Reshaping a minibinder against a bacterial AMP-binding enzyme

Our target is a bacterial AMP-binding enzyme, possibly just one domain of it: MESVLAQHPAVAECSVIGAPDEVRGEVIEAYVVLRDGHDAAPELATELQQLVKTRYAAHAYPRTIHFLDALPKTPSGKTQRYLLRNRRRTELSGREAQ

Our starting design is a 94-residue minibinder: SKKELKRAKRKVFYEVKFLIYVLADVADNEDDDYLAKLVKKLDKSLSKIMKGKKVLKNAKKIRKILKKNKKKYAEFEEDFDAAIKAVEKLIALQ

Structure prediction before any mutation:
Amino acid sequence: MESVLAQHPAVAECSVIGAPDEVRGEVIEAYVVLRDGHDAAPELATELQQLVKTRYAAHAYPRTIHFLDALPKTPSGKTQRYLLRNRRRTELSGREAQ
Amino acid sequence: SKKELKRAKRKVFYEVKFLIYVLADVADNEDDDYLAKLVKKLDKSLSKIMKGKKVLKNAKKIRKILKKNKKKYAEFEEDFDAAIKAVEKLIALQ
Repeated sequence: MESVLAQHPAVAECSVIGAPDEVRGEVIEAYVVLRDGHDAAPELATELQQLVKTRYAAHAYPRTIHFLDALPKTPSGKTQRYLLRNRRRTELSGREAQ
Repeated sequence: SKKELKRAKRKVFYEVKFLIYVLADVADNEDDDYLAKLVKKLDKSLSKIMKGKKVLKNAKKIRKILKKNKKKYAEFEEDFDAAIKAVEKLIALQ
């Protein structure tokens, strides 16, 4: 999935996470960094979702596209996906809620 | 009740699966082989619970693993505690 998204000319890099969801059981979310000269528009998000549906799998595409300025990285350059998971959980349920 | 048990299993799936994803990412980022093995054990036991296979045994196994390792991964203490709480409720309903 990430390799398909990375083929899009507007995509500089991306990370795809699975997250547990109370309604659907599990959802797929994509975090995308755009190349210079491209805007984070809803139309681009739809285009990226359609790219995954068409080129990867009609049933397993990102439910949401999140545009970020940068992906969090270890000093060695690995994407820190757990920070993306924590961000999502905080946004959905409120930070520090018990 | 059957409704209460179903909700408890769903909560276990949600909290334990979230923690499994977080710990798997950390294991990869830090090249932590101990944590990678821990994640595999948790995921195996969770899968059995969700299939209805030896639910009490596997819930106790998850609780033991989480309690044993919470202090070593204190950065994620809240996630551990949430998963432990969910698993303890499931155990109480067995």

The site combines a helical face of the target, carrying Arg81, Tyr82, Arg85 and Arg89, with the strands and loop from Gly18 to Glu26 and a second loop around Lys78. The binder lays its first helix across it. All structures and binding outcomes here are computed estimates, and none has been measured. Each round alters the current lead and is compared with it.

We begin with p.Phe76Tyr, and the target is predicted to find this a looser partner. Phe76, in a binder loop, rests against the target's Tyr82. With tyrosine, no reliable complex emerges, so we can only suspect that the added hydroxyl is hard to accommodate. We keep phenylalanine.

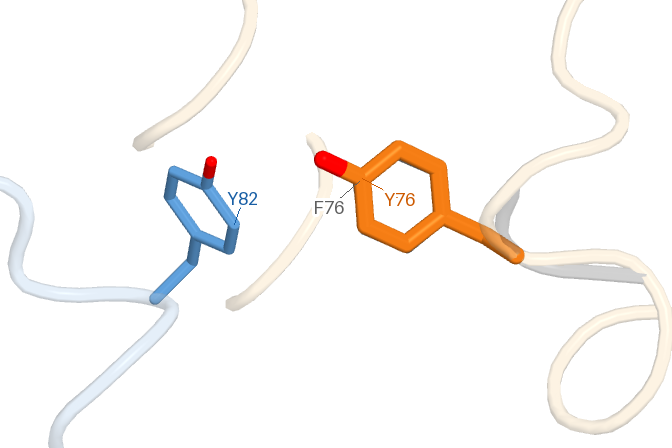
The p.Phe76Tyr variant is laid onto the earlier pose near Tyr82, with the old side chain gray, the new one orange and target residues blue. These views use one predicted model apiece and draw its polar contacts as dashes; the text follows the consensus of the predictions, so the two can differ.

In round two, p.Asp79Ile makes the predicted interaction stronger. In the binder's fourth helix, aspartate only grazes the target's Arg89, and isoleucine only grazes its Asn86. Binder Tyr21 also loses touch with target Gly18. These contacts do not explain the gain, but Ile79 joins the current lead.

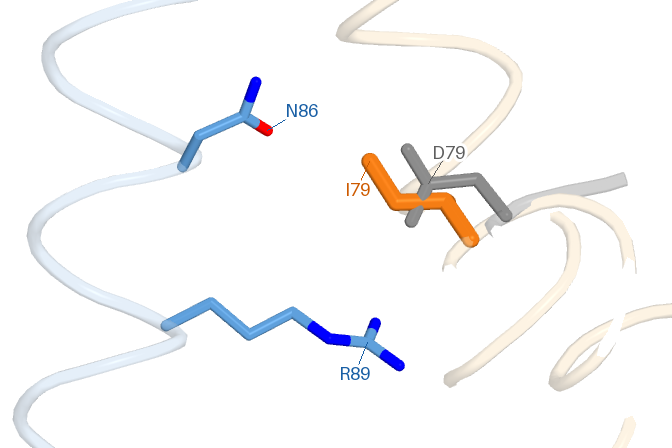
The p.Asp79Ile change is shown with target Asn86 and Arg89.

Round three, p.Asp25Ala, is predicted to weaken binding greatly. From the first helix, Asp25 lies against the target's Arg81 and Tyr82, hydrogen-bonds to the Tyr82 backbone and forms a salt bridge with Arg85. A methyl group can supply neither polar interaction, which plausibly explains why the variant finds no dependable placement.

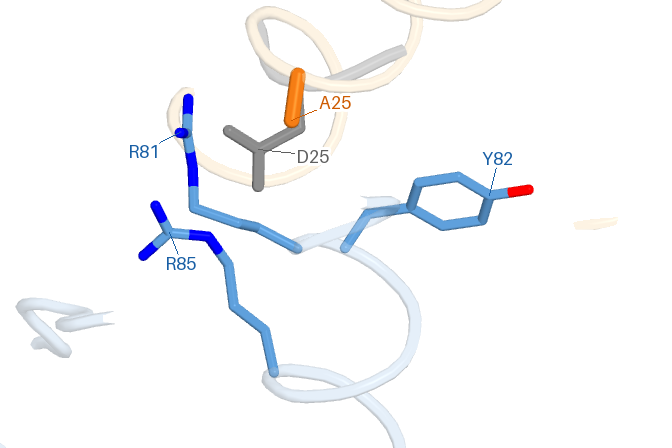
The p.Asp25Ala variant is laid onto the earlier pose beside target Arg81, Tyr82 and Arg85.

Under p.Phe18Leu, in round four, the modelled interaction is strongly disfavoured. The binder's Phe18 ring covers target Pro20, Arg85 and Arg89, and with leucine the binding arrangement becomes uncertain. This lead may depend on the ring's broad surface, so Phe18 stays.

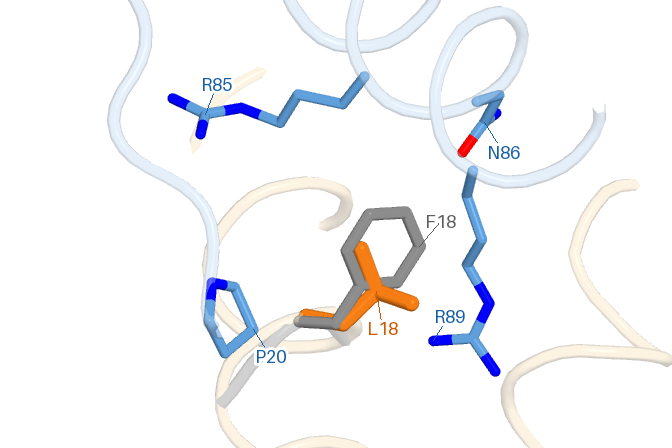
The p.Phe18Leu variant is laid onto the earlier pose among target Pro20, Arg85, Asn86 and Arg89.

Round five assesses p.Val22Lys, and its predicted binding is far weaker than the current lead's. Val22, on the first helix, just brushes the target's Tyr82, Arg85 and Asn86. The lysine variant gives no convincing complex, probably because it brings a long, positive side chain toward an arginine-rich surface.

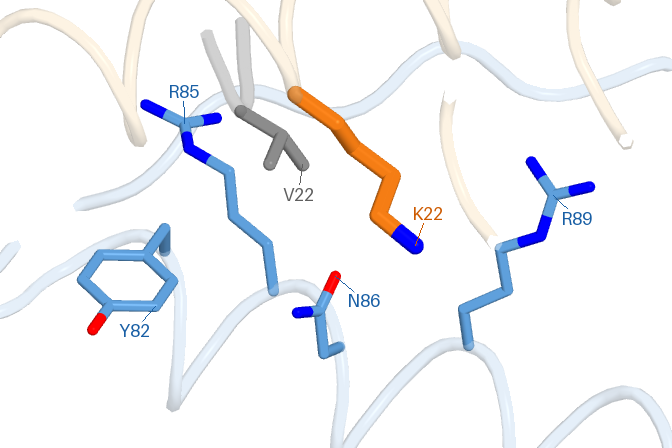
The p.Val22Lys variant is laid onto the earlier pose near target Tyr82, Arg85, Asn86 and Arg89.

At the same position, round six's p.Val22Asn reduces predicted affinity. Asparagine makes fuller contact than valine, lying against the target's Tyr82 and Arg85 and hydrogen-bonding to Asn86. Binder Lys11 gains a salt bridge to target Glu96, while binder Tyr14 moves from target Pro20, Asp21 and Glu22 to Gly25 and Glu26. The contacts leave the loss unexplained, and valine remains.

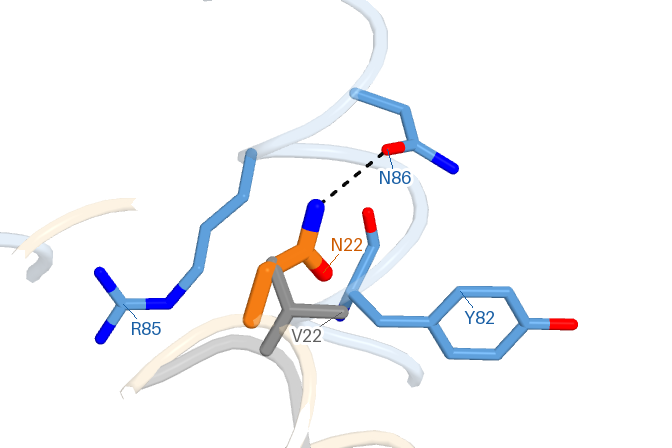
The p.Val22Asn change is shown with target Tyr82, Arg85 and Asn86.

With p.Tyr21Leu in round seven, the target is expected to find a much looser partner. The binder's Tyr21 lies against target Pro20 and Arg85 and hydrogen-bonds to Glu26. Leucine has neither ring nor hydroxyl, and either loss could be why no clear binding mode appears.

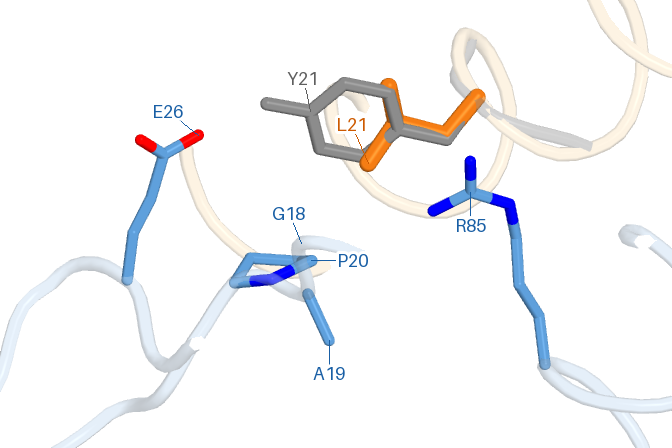
The p.Tyr21Leu variant is laid onto the earlier pose near target Pro20, Glu26 and Arg85.

Round eight returns to p.Phe76Tyr, now alongside Ile79, and it makes the predicted interaction much weaker. Again phenylalanine's contact with the target's Tyr82 gives way to an uncertain complex. Both backgrounds suggest that this spot prefers a wholly nonpolar ring.

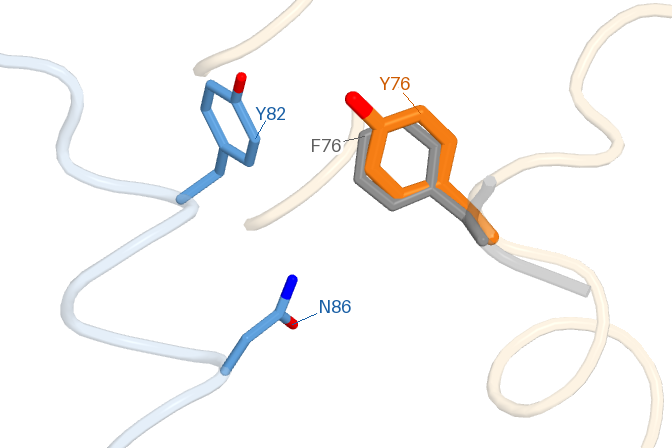
The p.Phe76Tyr change is shown with target Tyr82 and Asn86.

Round nine pairs p.Glu15Asp with p.Val22Asp, and together they are predicted to strengthen binding. Binder position 15 gives up its salt bridge to target Arg89 and now merely skims Pro20. Asp22, replacing valine's light contacts, sits against target Tyr82 and bridges both Arg85 and Arg89. Elsewhere, binder Arg10 gains a hydrogen bond to the target's Arg24 backbone, Lys11 loses a salt bridge to target Glu22, and Tyr14 shifts toward target Gly25 and Glu26. An acid between two arginines is an attractive explanation, but neither change is tested alone. Both enter the current lead.

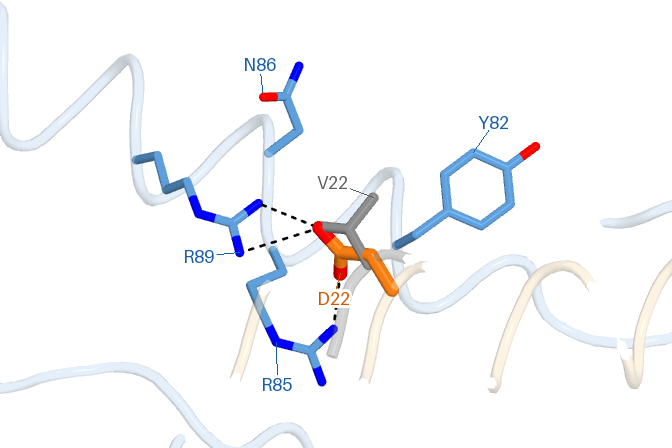
The p.Val22Asp change is shown with target Tyr82, Arg85, Asn86 and Arg89.

Under p.Leu19Tyr, in round ten, the modelled interaction is favoured. Both side chains reach from the first helix to the target's Arg89, but an aromatic ring may offer arginine's flat, charged end a better surface. Binder Tyr21 also recovers its contact and hydrogen bond with target Glu26. We carry Tyr19 forward.

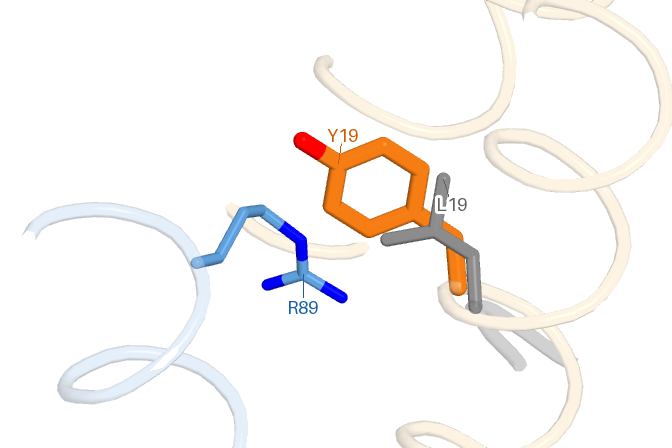
The p.Leu19Tyr change is shown with target Arg89.

Round eleven assesses p.Phe18Thr with p.Tyr19Ala, and predicted binding falls far below the current lead's. Phe18 by now spans target Gly18, Ala19, Pro20, Glu26 and Arg85, whereas threonine reaches only Arg85. The binder's Ala19 lets go of target Arg89. Binder Tyr14 moves onto the vacated strand, but the hydrogen bonds from Arg10 and Tyr21 disappear. Lost nonpolar surface probably matters, though we cannot divide the cost between the two changes. Neither is kept.

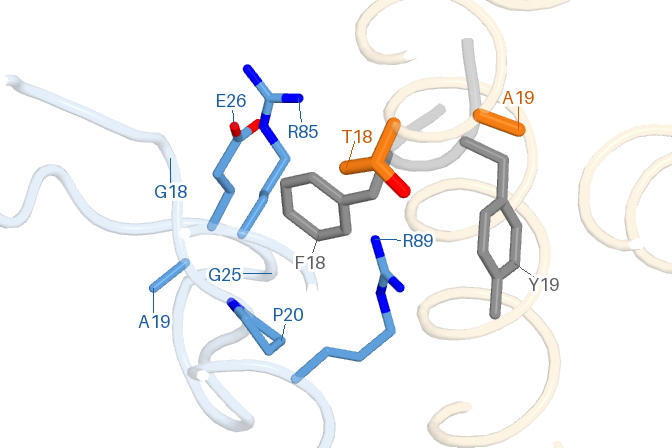
The p.Phe18Thr and p.Tyr19Ala changes are shown with target Gly18, Ala19, Pro20, Glu26, Arg85 and Arg89.

In round twelve, p.Ala74Pro is about neutral for predicted affinity. Neither residue in this binder loop keeps in contact with the target, and the loop seems to tolerate proline's restricted backbone. We stay with alanine.

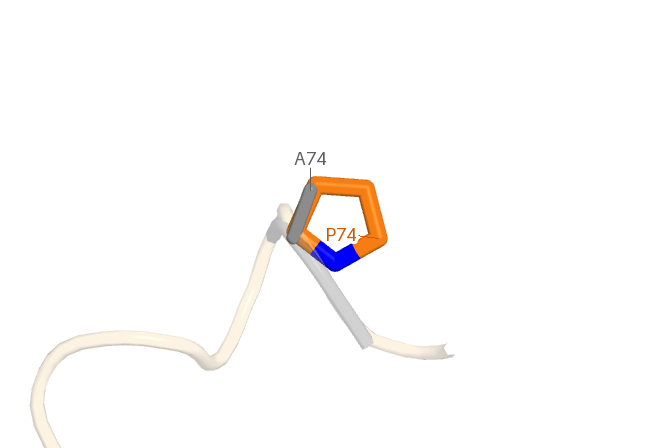
The p.Ala74Pro change is shown, with no target residue near enough to draw.

Given p.Tyr14Lys and p.Tyr21Ser in round thirteen, the target is predicted to find a far looser partner. Tyr14 touches the target's Gly25 and Glu26, while lysine retains only Gly25. Ser21 trades tyrosine's contacts with target Glu26 and Arg85 for a backbone hydrogen bond to Arg85. Binder Lys17 loses its Glu26 salt bridge too, and Arg10 releases the target's loop. New contacts form at target Asn86 and Arg89, but apparently cannot compensate. Either change could be responsible, and both tyrosines stay.

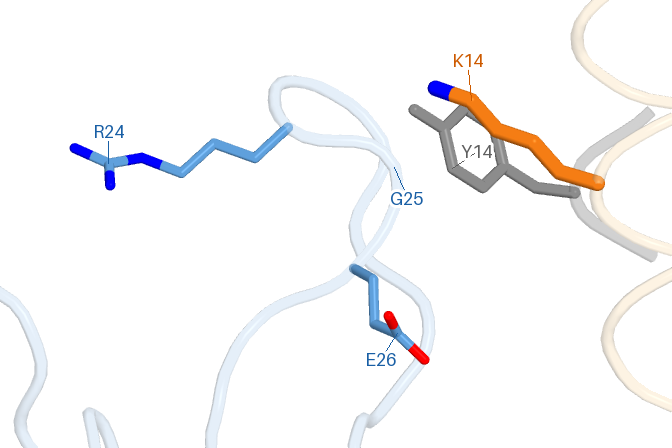
The p.Tyr14Lys change is shown with target Arg24, Gly25 and Glu26.

In round fourteen, p.Asp22Glu makes the predicted interaction far weaker. The binder's aspartate rests on target Tyr82 and pairs with Arg85 and Arg89. Glutamate has the same charge, yet yields no trustworthy complex. Its extra methylene may push the carboxylate beyond where it fits.

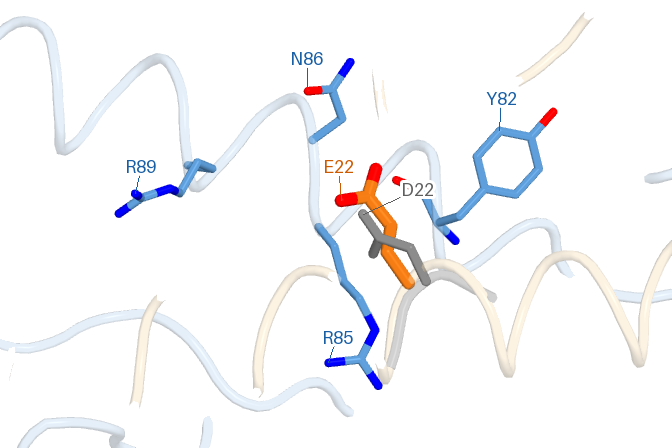
The p.Asp22Glu change is shown with target Tyr82, Arg85, Asn86 and Arg89.

Round fifteen, p.Val26Gln, is predicted to weaken binding sharply. Glutamine still touches the target's Tyr82, as valine does, but binder Asp25 loses its packing there, Asn29 leaves target Gln80, and Arg10 loses its bond to target Arg24. A compact, nonpolar side chain may seat the first helix better than a long, polar one.

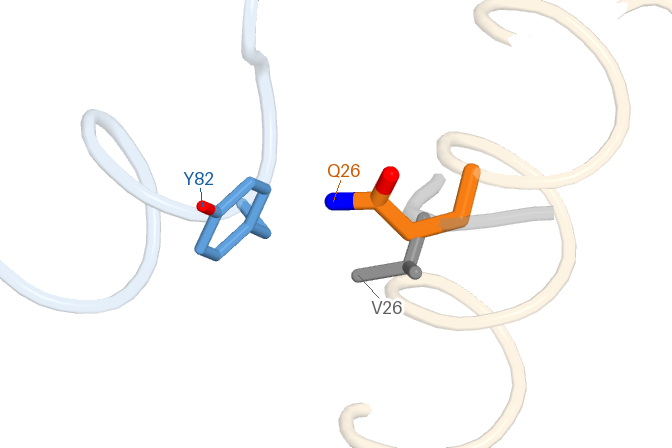
The p.Val26Gln change is shown with target Tyr82.

Under p.Tyr21Asn with p.Asp25Glu, in round sixteen, the modelled interaction is heavily disfavoured. Beforehand, Tyr21 engages the target's Glu26 and Arg85, and Asp25 its Arg81, Tyr82 and Arg85. Afterwards, the binder cannot be placed with any assurance. The missing ring, the longer acid or both may be responsible, and we keep the original pair.

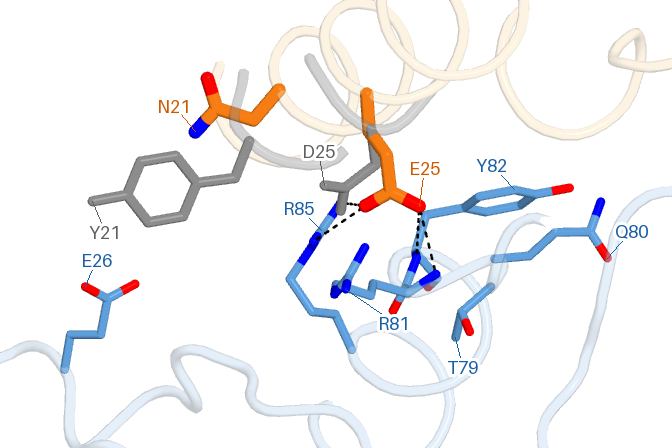
The p.Tyr21Asn and p.Asp25Glu variant is laid onto the earlier pose near target Glu26, Arg81, Tyr82 and Arg85.

Round seventeen assesses p.Asp22Leu, whose predicted binding is much weaker than the current lead's. Leucine fits against the target's Tyr82, Arg85 and Asn86, but both of aspartate's salt bridges vanish. Binder Phe18 drifts from target Ala19 and Glu26 toward Arg89, which also gains a hydrogen bond from binder Tyr19. Filling the space appears to be no substitute for a well-placed charge, so Asp22 stays.

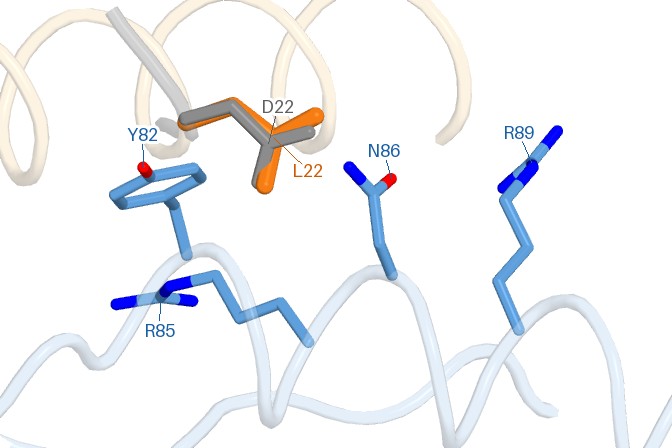
The p.Asp22Leu change is shown with target Tyr82, Arg85, Asn86 and Arg89.

In round eighteen, p.Phe18Leu is tried again, and it enhances predicted affinity. Leucine keeps phenylalanine's contacts with the target's Gly18, Pro20, Glu26 and Arg85, dropping only Ala19. Binder Lys11 now touches target Glu22, while Tyr21 leaves target Glu26 and Arg10 loses its bond to target Val23. The contacts alone do not account for the gain. Since round four, however, the binder has acquired Asp15, Tyr19 and Asp22, and with the latter two engaging target Arg89, the ring may have become dispensable. Leu18 is kept.

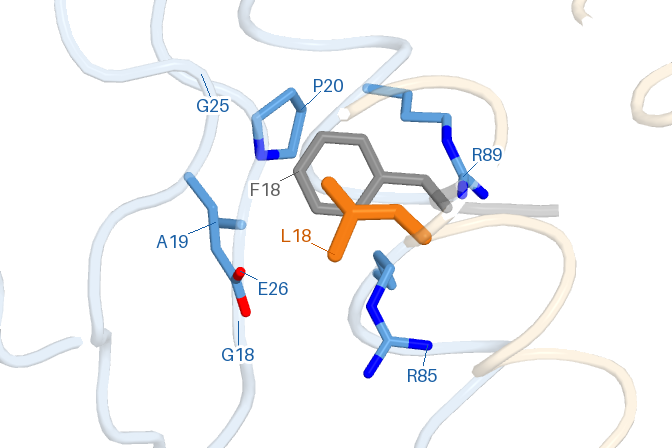
The p.Phe18Leu change is shown with target Gly18, Pro20, Glu26, Arg85 and Arg89.

That gives our best design, carrying p.Glu15Asp, p.Phe18Leu, p.Leu19Tyr, p.Val22Asp and p.Asp79Ile. It has a confidently modelled interface and is predicted to bind far better than the starting design.

Its sequence is: SKKELKRAKRKVFYDVKLYIYDLADVADNEDDDYLAKLVKKLDKSLSKIMKGKKVLKNAKKIRKILKKNKKKYAEFEEIFDAAIKAVEKLIALQ

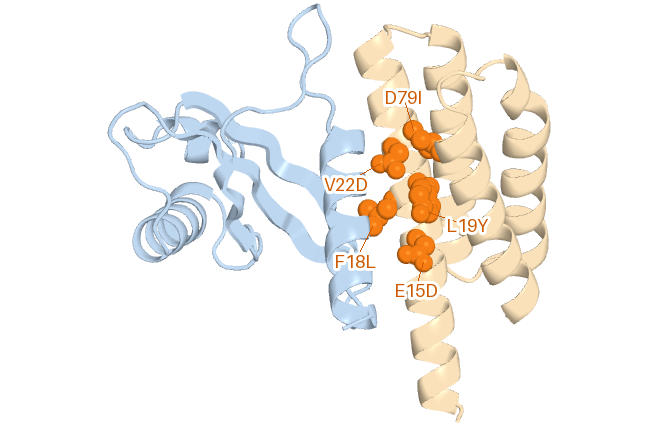
The final complex shows the target in pale blue and the binder in pale orange, with side chains that differ from the start as orange spheres.

So what does this target want? The predictions favor short acids at binder positions 22 and 25, both pairing with the target's Arg85, with Asp22 also reaching Arg89. They favor tyrosine at 19 against Arg89, and compact, nonpolar Val26 against Tyr82, which Ile79 also touches in the final model. Position 18 suits a sizeable hydrophobic side chain over target Pro20, with the choice of leucine or phenylalanine depending on its neighbours. At the edges, binder Tyr14 and Lys17 meet target Glu26, while Asp28, Asn29 and Asp31 hold the target's Lys78 loop, though none of these is changed on its own.

The predictions disfavor lysine, asparagine, leucine and even glutamate at binder position 22, alanine at 25, glutamine at 26 and tyrosine at 76, as well as shrinking 18 and 19 together. Every variant lacking Tyr21 also fares poorly, although that residue makes no steady contact in the final model. Above all, they favor matching the target's arginines in both charge and reach, and judging each hydrophobic change in its current surroundings.